# Fitting a helical minibinder to Hfx-Cass5

This site on the bacterial integron cassette protein Hfx-Cass5 poses a mixed chemical problem. Tyrosine, tryptophan and methionine side chains lie among charged residues and exposed backbone, so a binder must cover greasy surface while still giving polar groups hydrogen-bond partners. Every structure and binding outcome here is computed, with nothing measured.

Target sequence: MENDNIAIIGIDESKRLYVTPMREEFPYIYRAAMQVNWDDNGKCLYSPVPSEWTYLQWFQQIIAAANSEYGVSLAISHGTQWESIDNDLKHQILTAMGYKT

Starting binder, 80 residues: MSKEEIIKKWEEEFHKKEHEIIEDFRKDFKKAVKKLAKELGVKNAQTFEQQLWQIVNIPINAAFAKEFEKQKKELLKKLQ

The two are predicted to dock like this:
């Protein structure tokens, strides 16, 4: 199992959650993850605009898909940038990943 | 164009088409799963859809892998 840090967790102008890995690329993520895709220009994994699922559930889907399809554990680090993520969602994500806040 | 460039271009085209076929399939799959979820009284159709996809993607991805290797073998033979 390989590890990689997350450089950015954000919500884009189209209201989609995206996750930019520090190092790894995931062009075939669509094979395992329903509605999670790779943007090769932006170097990020992204989800659809939430409807039935929340942003937290889509984040968890992205993390699970990276692990299941590529064997990569994506981790939040002190260097992780949070783009357009409110404090409530940030807290939910950090709690779900096992971090204190 | 070198052999390596020809193979790389073919691989890119294969995966682009693979992605398009899977996306088209998922549109119909989503409709069918929503209908089934309603009939079965499932509370969260999207979670149900993802659970079913974890099963269904296995034979689909295996079929694409078999076709990929078949075409690659044919292409390499043609380039000899």
């Amino acid at each position: 199992m390989e590890n990689d840090n997350i450089a950015i967790i954000g919500i884009d102008e189209s209201k989609r959650l995206y996750v930019t890995p520090m190092r790894e690329e995931f062009p075939y993520i669509y094979r395992a993850a329903m509605q999670v895709n790779w943007d090769d220009n932006g170097k990020c994994l992204y989800s659809p605009v939430p409807s039935e699922w929340t942003y937290l559930q889509w984040f968890q889907q992205i993390i699970a898909a990276a692990n299941s399809e590529y064997g990569v554990s994506l981790a939040i680090s002190h260097g992780t940038q949070w783009e357009s993520i409110d404090n409530d969602l940030k807290h939910q994500i950090l709690t779900a990943m096992g971090y204190k806040t | 164009m070198s052999k390596e460039e020809i193979i790389k271009k073919w691989e890119e085209e294969f995966h682009k088409k693979e992605h398009e076929i899977i996306e088209d399939f998922r549109k119909d799959f989503k409709k069918a799963v929503k209908k089934l979820a309603k009939e079965l009284g499932v509370k969260n159709a999207q979670t149900f859809e993802q659970q079913l996809w974890q099963i269904v993607n296995i034979p689909i991805n295996a079929a694409f892998a078999k076709e990929f290797e078949k075409q690659k073998k044919e292409l390499l033979k043609k380039l000899q």

The binder meets the site with two helices joined by a loop. Each trial makes one or two swaps in the current lead, the best binder so far, and is judged against it.

## Both helices and the connecting loop

What happens when Gln46 to Trp is paired with Asn61 to Gln? Binder Gln46 hydrogen-bonds to target Gln35 and Glu52 and lies against target Trp53 and Trp58, while binder Asn61 bonds to the backbone of target Arg31. The pair is expected to reduce affinity, so the starting design stays. The variant cannot be placed reliably, and neither swap can be singled out.

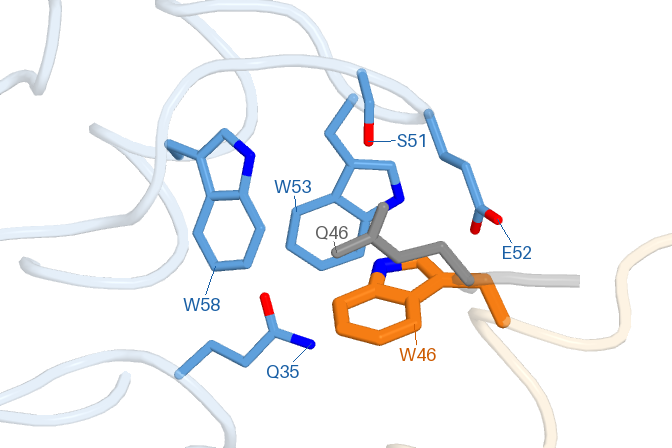
Gln46 to Trp, with the old side chain gray, the new one orange, and target residues including Gln35, Trp53 and Trp58 blue. Only one of the repeated predictions is pictured each time, with dashes for its possible hydrogen bonds; a bond that most other predictions lack is treated as absent in the text.

How does the binder fare with His19 to Met and Glu49 to Phe? The histidine touches target Tyr30 and bonds to target Asn37, and the glutamate rests on target Met34. Predicted affinity falls sharply. No dependable binding mode emerges, perhaps because both swaps remove polar groups from the interface.

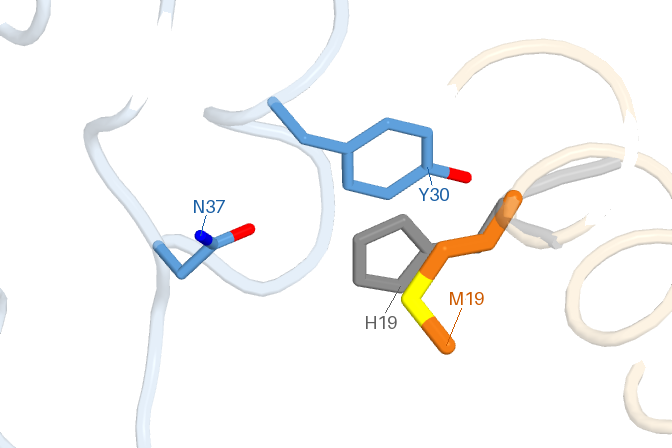
His19 to Met near target Tyr30 and Asn37, with the variant laid onto the earlier design's pose.

What about Asn44 to Asp with Asn57 to Ser? The first, in the loop, grazes target Glu52 and Trp53, and the second grazes target Arg31. Expected affinity is essentially unchanged, and neither swap is kept. Both new residues remain peripheral. A new salt bridge from binder Lys34 to target Glu52 may offset contacts lost by binder Gln46 and Gln50.

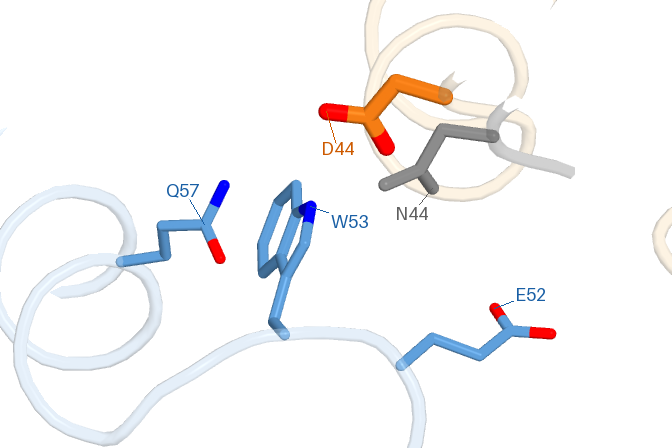
Asn44 to Asp beside target Glu52, Trp53 and Gln57.

## Beside the target's tryptophans

What does Gln46 to Leu do alone? It replaces the second-helix amide that bonds to target Gln35 beside the tryptophans. This swap is expected to enhance affinity greatly, and the variant becomes the current lead. Leu46 nestles against target Met34, Glu52, Trp53 and Trp58, and binder His15 gains a hydrogen bond to target Tyr28. In this background, a medium-sized nonpolar side chain probably suits the aromatic rings.

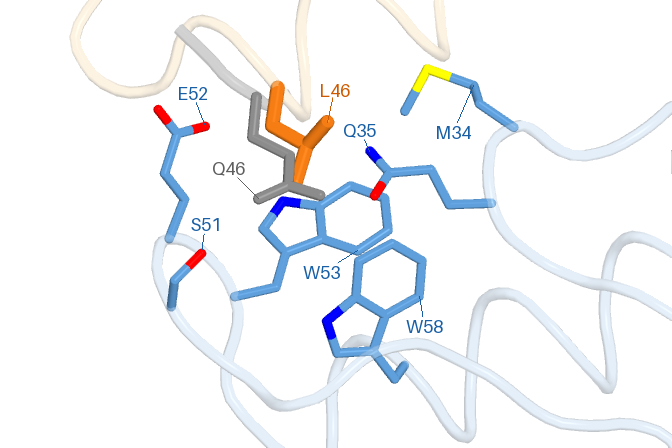
Gln46 to Leu among target Met34, Glu52, Trp53 and Trp58.

Suppose Ala45 to Val accompanies Leu46 to Gln: what follows? The alanine has no lasting target contact, while the leucine covers the tryptophan patch. A large reduction in affinity is predicted. Val45 only brushes target Glu52, Gln46 recovers its hydrogen bonds, and binder His19 loses its bond to target Asn37. Given the preceding trial, removing leucine is the likely cause.

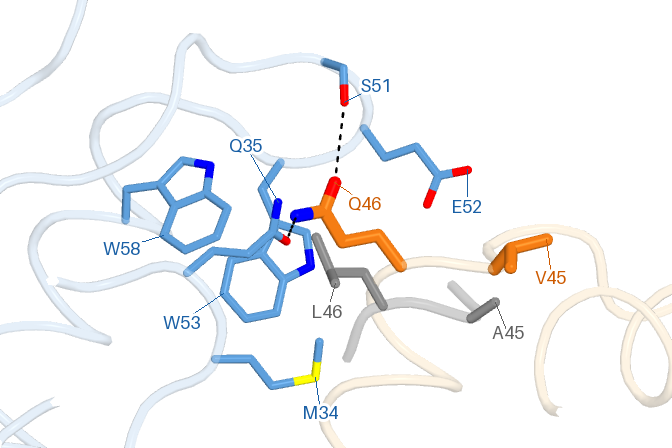
Leu46 to Gln and Ala45 to Val near target Gln35, Glu52, Trp53 and Trp58.

And Ala45 to Val by itself, at that same unengaged position? Expected affinity hardly moves, so alanine stays. Valine again just skims target Glu52, which supports attributing the previous drop to position 46. Binder Leu46 and Gln50 lose contact with target Met34 at no evident cost.

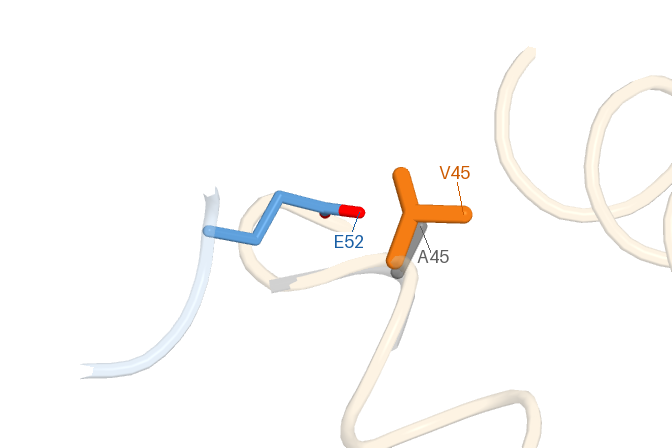
Ala45 to Val beside target Glu52.

## The tyrosines and the surface around target Met34

What comes of His15 to Trp with Asn44 to Phe? The histidine leans on and bonds to target Tyr28, while the asparagine sits at the fringe of target Glu52 and Trp53. Together they are expected to reduce affinity severely. The binding geometry becomes uncertain, and the larger rings may be hard to accommodate at either position.

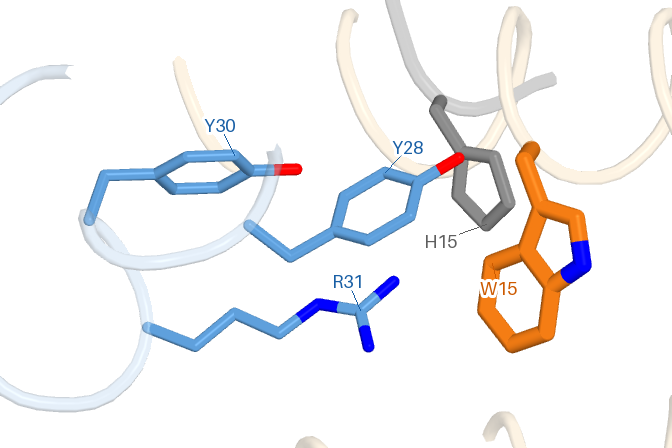
His15 to Trp near target Tyr28, Tyr30 and Arg31.

How do His19 to Ile and Gln50 to Val compare with the current lead? His19 contacts target Tyr30 and Asn37, while Gln50 hydrogen-bonds to target Gln61 and to the backbone of target Ala32 and Met34. Predicted affinity is much lower, with no trustworthy placement. Neither new side chain can hydrogen-bond, which plausibly matters, though their effects cannot be separated.

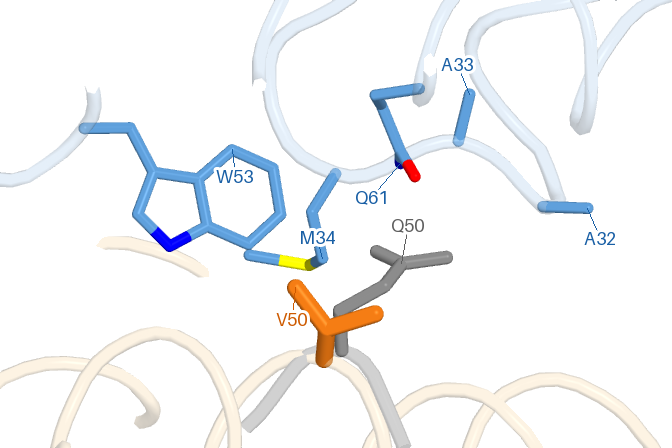
Gln50 to Val near target Ala32, Met34, Trp53 and Gln61.

What is the effect of Glu49 to Gln, which keeps the shape but removes the charge of a residue lying on target Met34? It is expected to reduce affinity. Gln49 still touches the methionine. Binder Leu46 and Gln50 no longer do, but that also happened harmlessly with Ala45 to Val. The charge may matter, although the contacts do not show why.

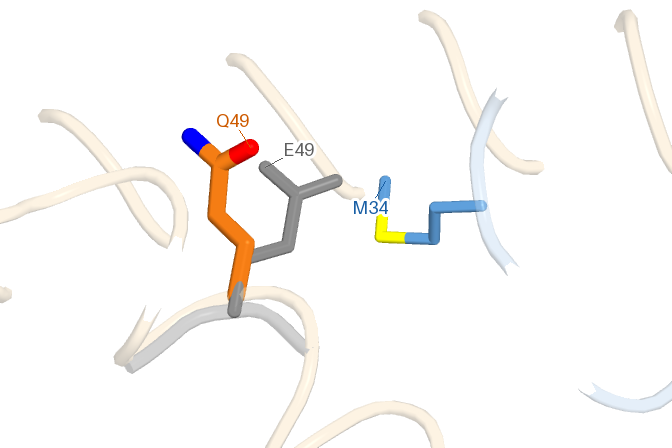
Glu49 to Gln beside target Met34.

## The loop and the start of the second helix

How does Leu46 to Asp play out where leucine meets target Met34, Glu52, Trp53 and Trp58? Computed affinity drops steeply, and the binder finds no convincing position. A short carboxylate is probably costly to bury against aromatic rings and may be repelled by target Glu52.

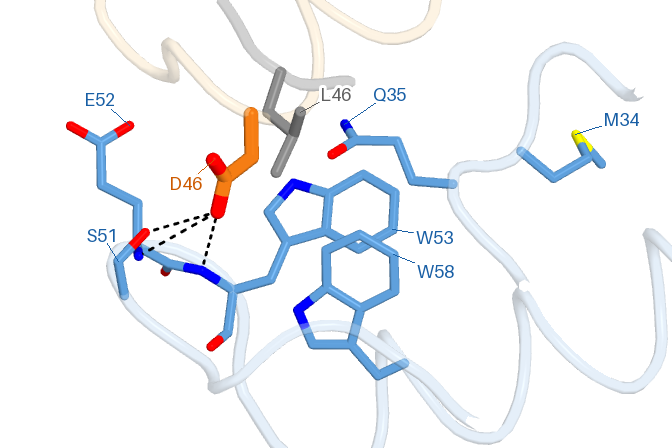
Leu46 to Asp among target Met34, Glu52, Trp53 and Trp58.

What if Leu46 to Trp comes with Asn44 to His? The leucine sits on the tryptophan patch, with the asparagine at its edge. A heavy loss of affinity is expected, and the modelled complex is unreliable. Both trials containing Trp46 fare poorly, suggesting limited room, but neither tests it alone.

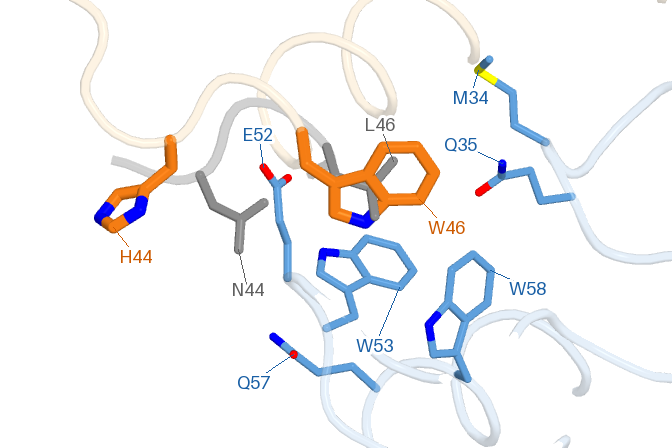
Leu46 to Trp and Asn44 to His near target Glu52, Trp53, Gln57 and Trp58.

Where does Asn44 to Gly with Glu49 to Gln leave the design? The asparagine lightly meets target Glu52 and Trp53, and the glutamate contacts target Met34. This combination is expected to reduce affinity. Gly44 stays marginal, Gln49 keeps the methionine contact, and binder His15 loses its bond to target Tyr28. Glu49 to Gln alone gave a similar result and could account for this one.

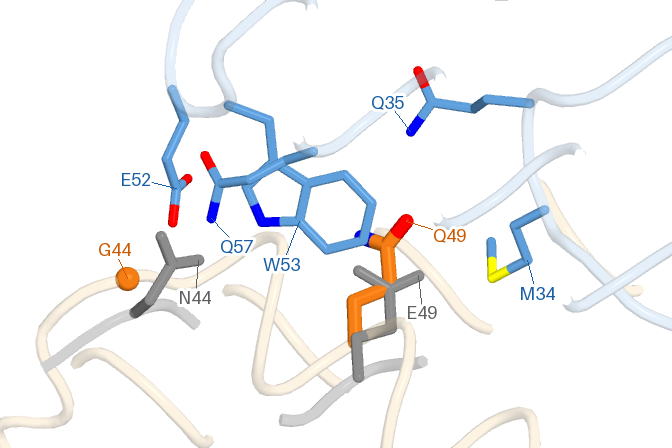
Glu49 to Gln and Asn44 to Gly near target Met34, Gln35, Glu52 and Trp53.

## Along target Tyr28 to Met34

What follows from Glu18 to Ile and Gln54 to Lys? Glu18 forms a salt bridge with target Arg31 and a hydrogen bond with target Tyr30, while Gln54 bonds to the backbone of target Ala32. The prediction is a major reduction in affinity. Ile18 scarcely reaches the tyrosine, and Lys54 finds no stable partner. The lost polar links are the likely cause, with each swap's share unknown.

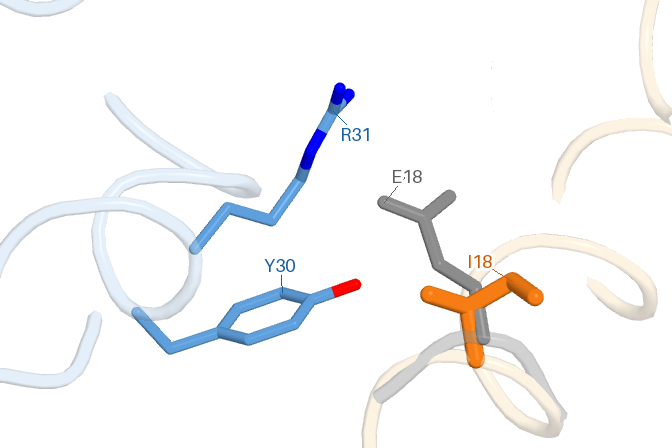
Glu18 to Ile beside target Tyr30 and Arg31.

How does trading residue types, His15 to Leu and Leu46 to His, turn out? The histidine bonds to target Tyr28, and the leucine lies against the target's tryptophans. Affinity is expected to fall a long way. With no reliable structure, one can only suspect the lost hydrogen bond, a poor fit for the ring at position 46, or both.

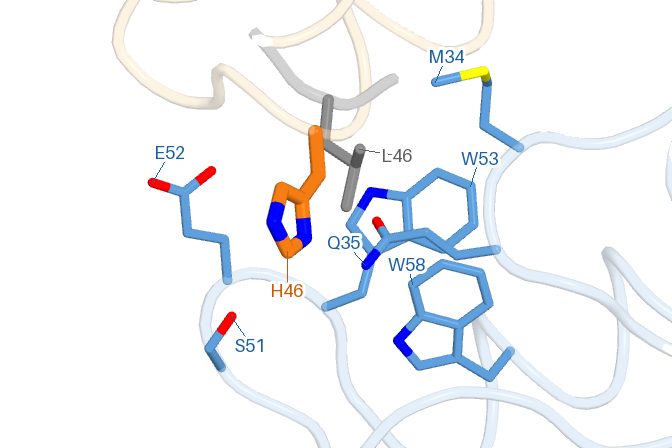
Leu46 to His among target Met34, Glu52, Trp53 and Trp58.

What do Arg26 to Lys and Asn44 to Asp bring? The arginine bonds to the backbone of target Tyr30 and rests on target Met34, while the asparagine is peripheral. The pair is expected to enhance affinity, and both swaps enter the current lead. Lys26 keeps those contacts and also bonds to the backbone of target Ala33, while Asp44 merely grazes target Trp53. Binder Glu49 gains a bond to target Gln35, though binder His15 and His19 lose their hydrogen bonds. Lysine's compact ammonium group may fit the backbone carbonyls better, but it is not tested alone.

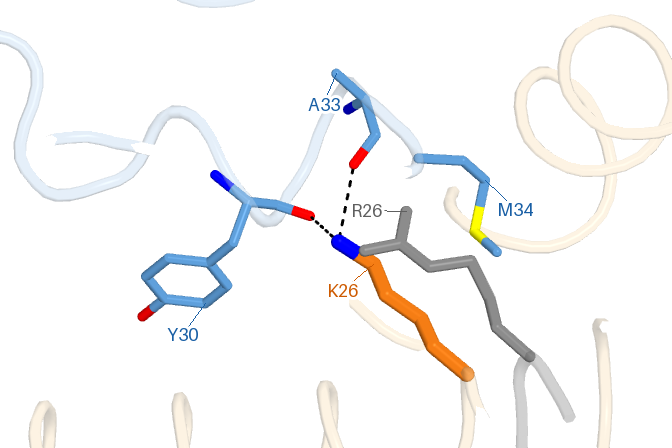
Arg26 to Lys near target Tyr30, Ala33 and Met34.

## Around target Gln35 and the tryptophan patch

What results from Lys30 to Arg with Leu46 to Lys? Lys30 just reaches target Met34 and Gln35, and Leu46 now contacts target Trp53 and Trp58. Predicted affinity holds about level, so the current lead stands. Both new residues bond to target Gln35, which loses its bond to binder Glu49. Lys46 still lies along the tryptophans, where its hydrocarbon stem may stand in for leucine.

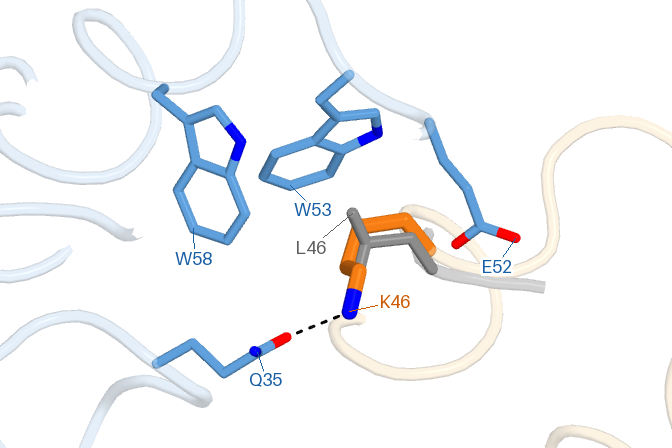
Leu46 to Lys near target Gln35, Glu52, Trp53 and Trp58.

How about Glu49 to Tyr, now that the glutamate touches target Met34 and bonds to target Gln35? Reduced affinity is expected. Tyr49 preserves the methionine contact but not the hydrogen bond. As with glutamine here, covering the methionine seems insufficient without the carboxylate.

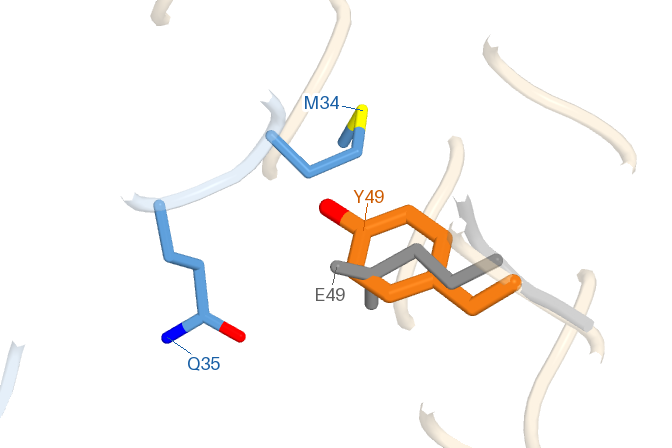
Glu49 to Tyr beside target Met34 and Gln35.

What happens with Leu46 to Gln and Gln54 to Asn? The leucine rests on the target's tryptophans, while Gln54 no longer has a persistent contact. The swaps are expected to enhance affinity, and both are kept. Gln46 lies against target Glu52, Trp53 and Trp58 and bonds through its backbone to that glutamate. Asn54 brushes target Ala32, and binder Asn57 gains a bond to the backbone of target Arg31. Glutamine fared much worse than leucine earlier, so the preference probably depends on surrounding residues. The contacts do not fully explain the reversal.

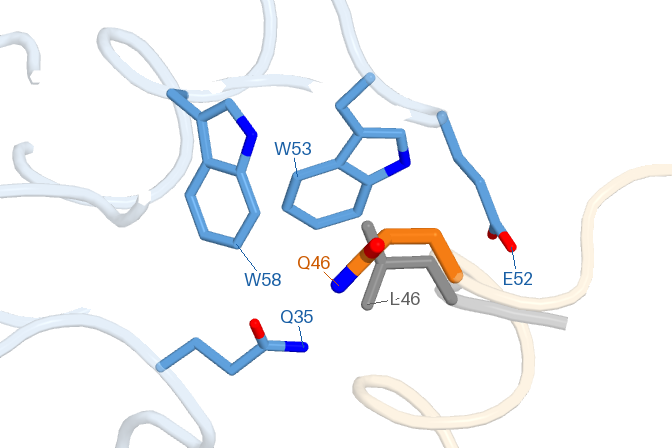
Leu46 to Gln near target Gln35, Glu52, Trp53 and Trp58.

## The whole interface

This last variant is the best overall, with predicted affinity far above that of the start. Its net swaps are Arg26 to Lys, Asn44 to Asp and Gln54 to Asn.

Its sequence: MSKEEIIKKWEEEFHKKEHEIIEDFKKDFKKAVKKLAKELGVKDAQTFEQQLWNIVNIPINAAFAKEFEKQKKELLKKLQ

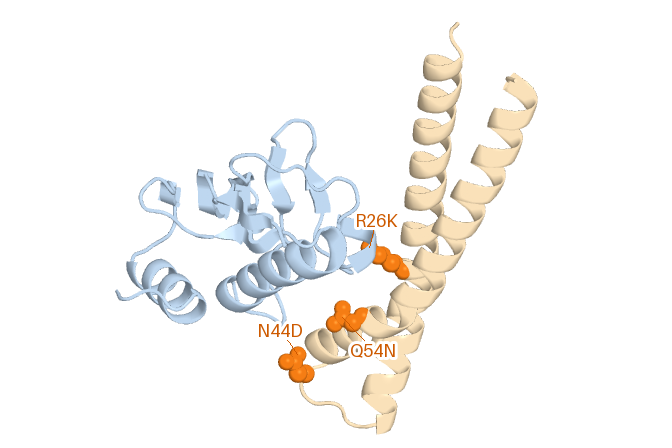
The whole final complex, with the target pale blue, the binder pale orange, and side chains that differ from the start as orange spheres.

The predictions favor a binder that covers the target's exposed side chains while hydrogen-bonding to the backbone beside them. On the first helix, His15, His19 and Ile22 cover the target's tyrosines, acidic Glu18 pairs with target Arg31, and Phe29 meets target Met34. Binder Lys26, Gln50, Trp53 and Asn57 supply hydrogen-bonding side chains to the target backbone from Tyr30 to Met34.

Binder position 49 does best with glutamate. Position 46 favors a flexible side chain that can lie along the target's tryptophans: leucine, glutamine or lysine, depending on the other swaps. Peripheral positions 44 and 45 appear to tolerate modest changes.

The predictions argue against aspartate at binder position 46 and against removing the charge at 49. On the weaker evidence of paired swaps, they also disfavor aromatic rings at 46 and hydrophobic replacements for the binder's polar residues at 15, 18, 19 and 50.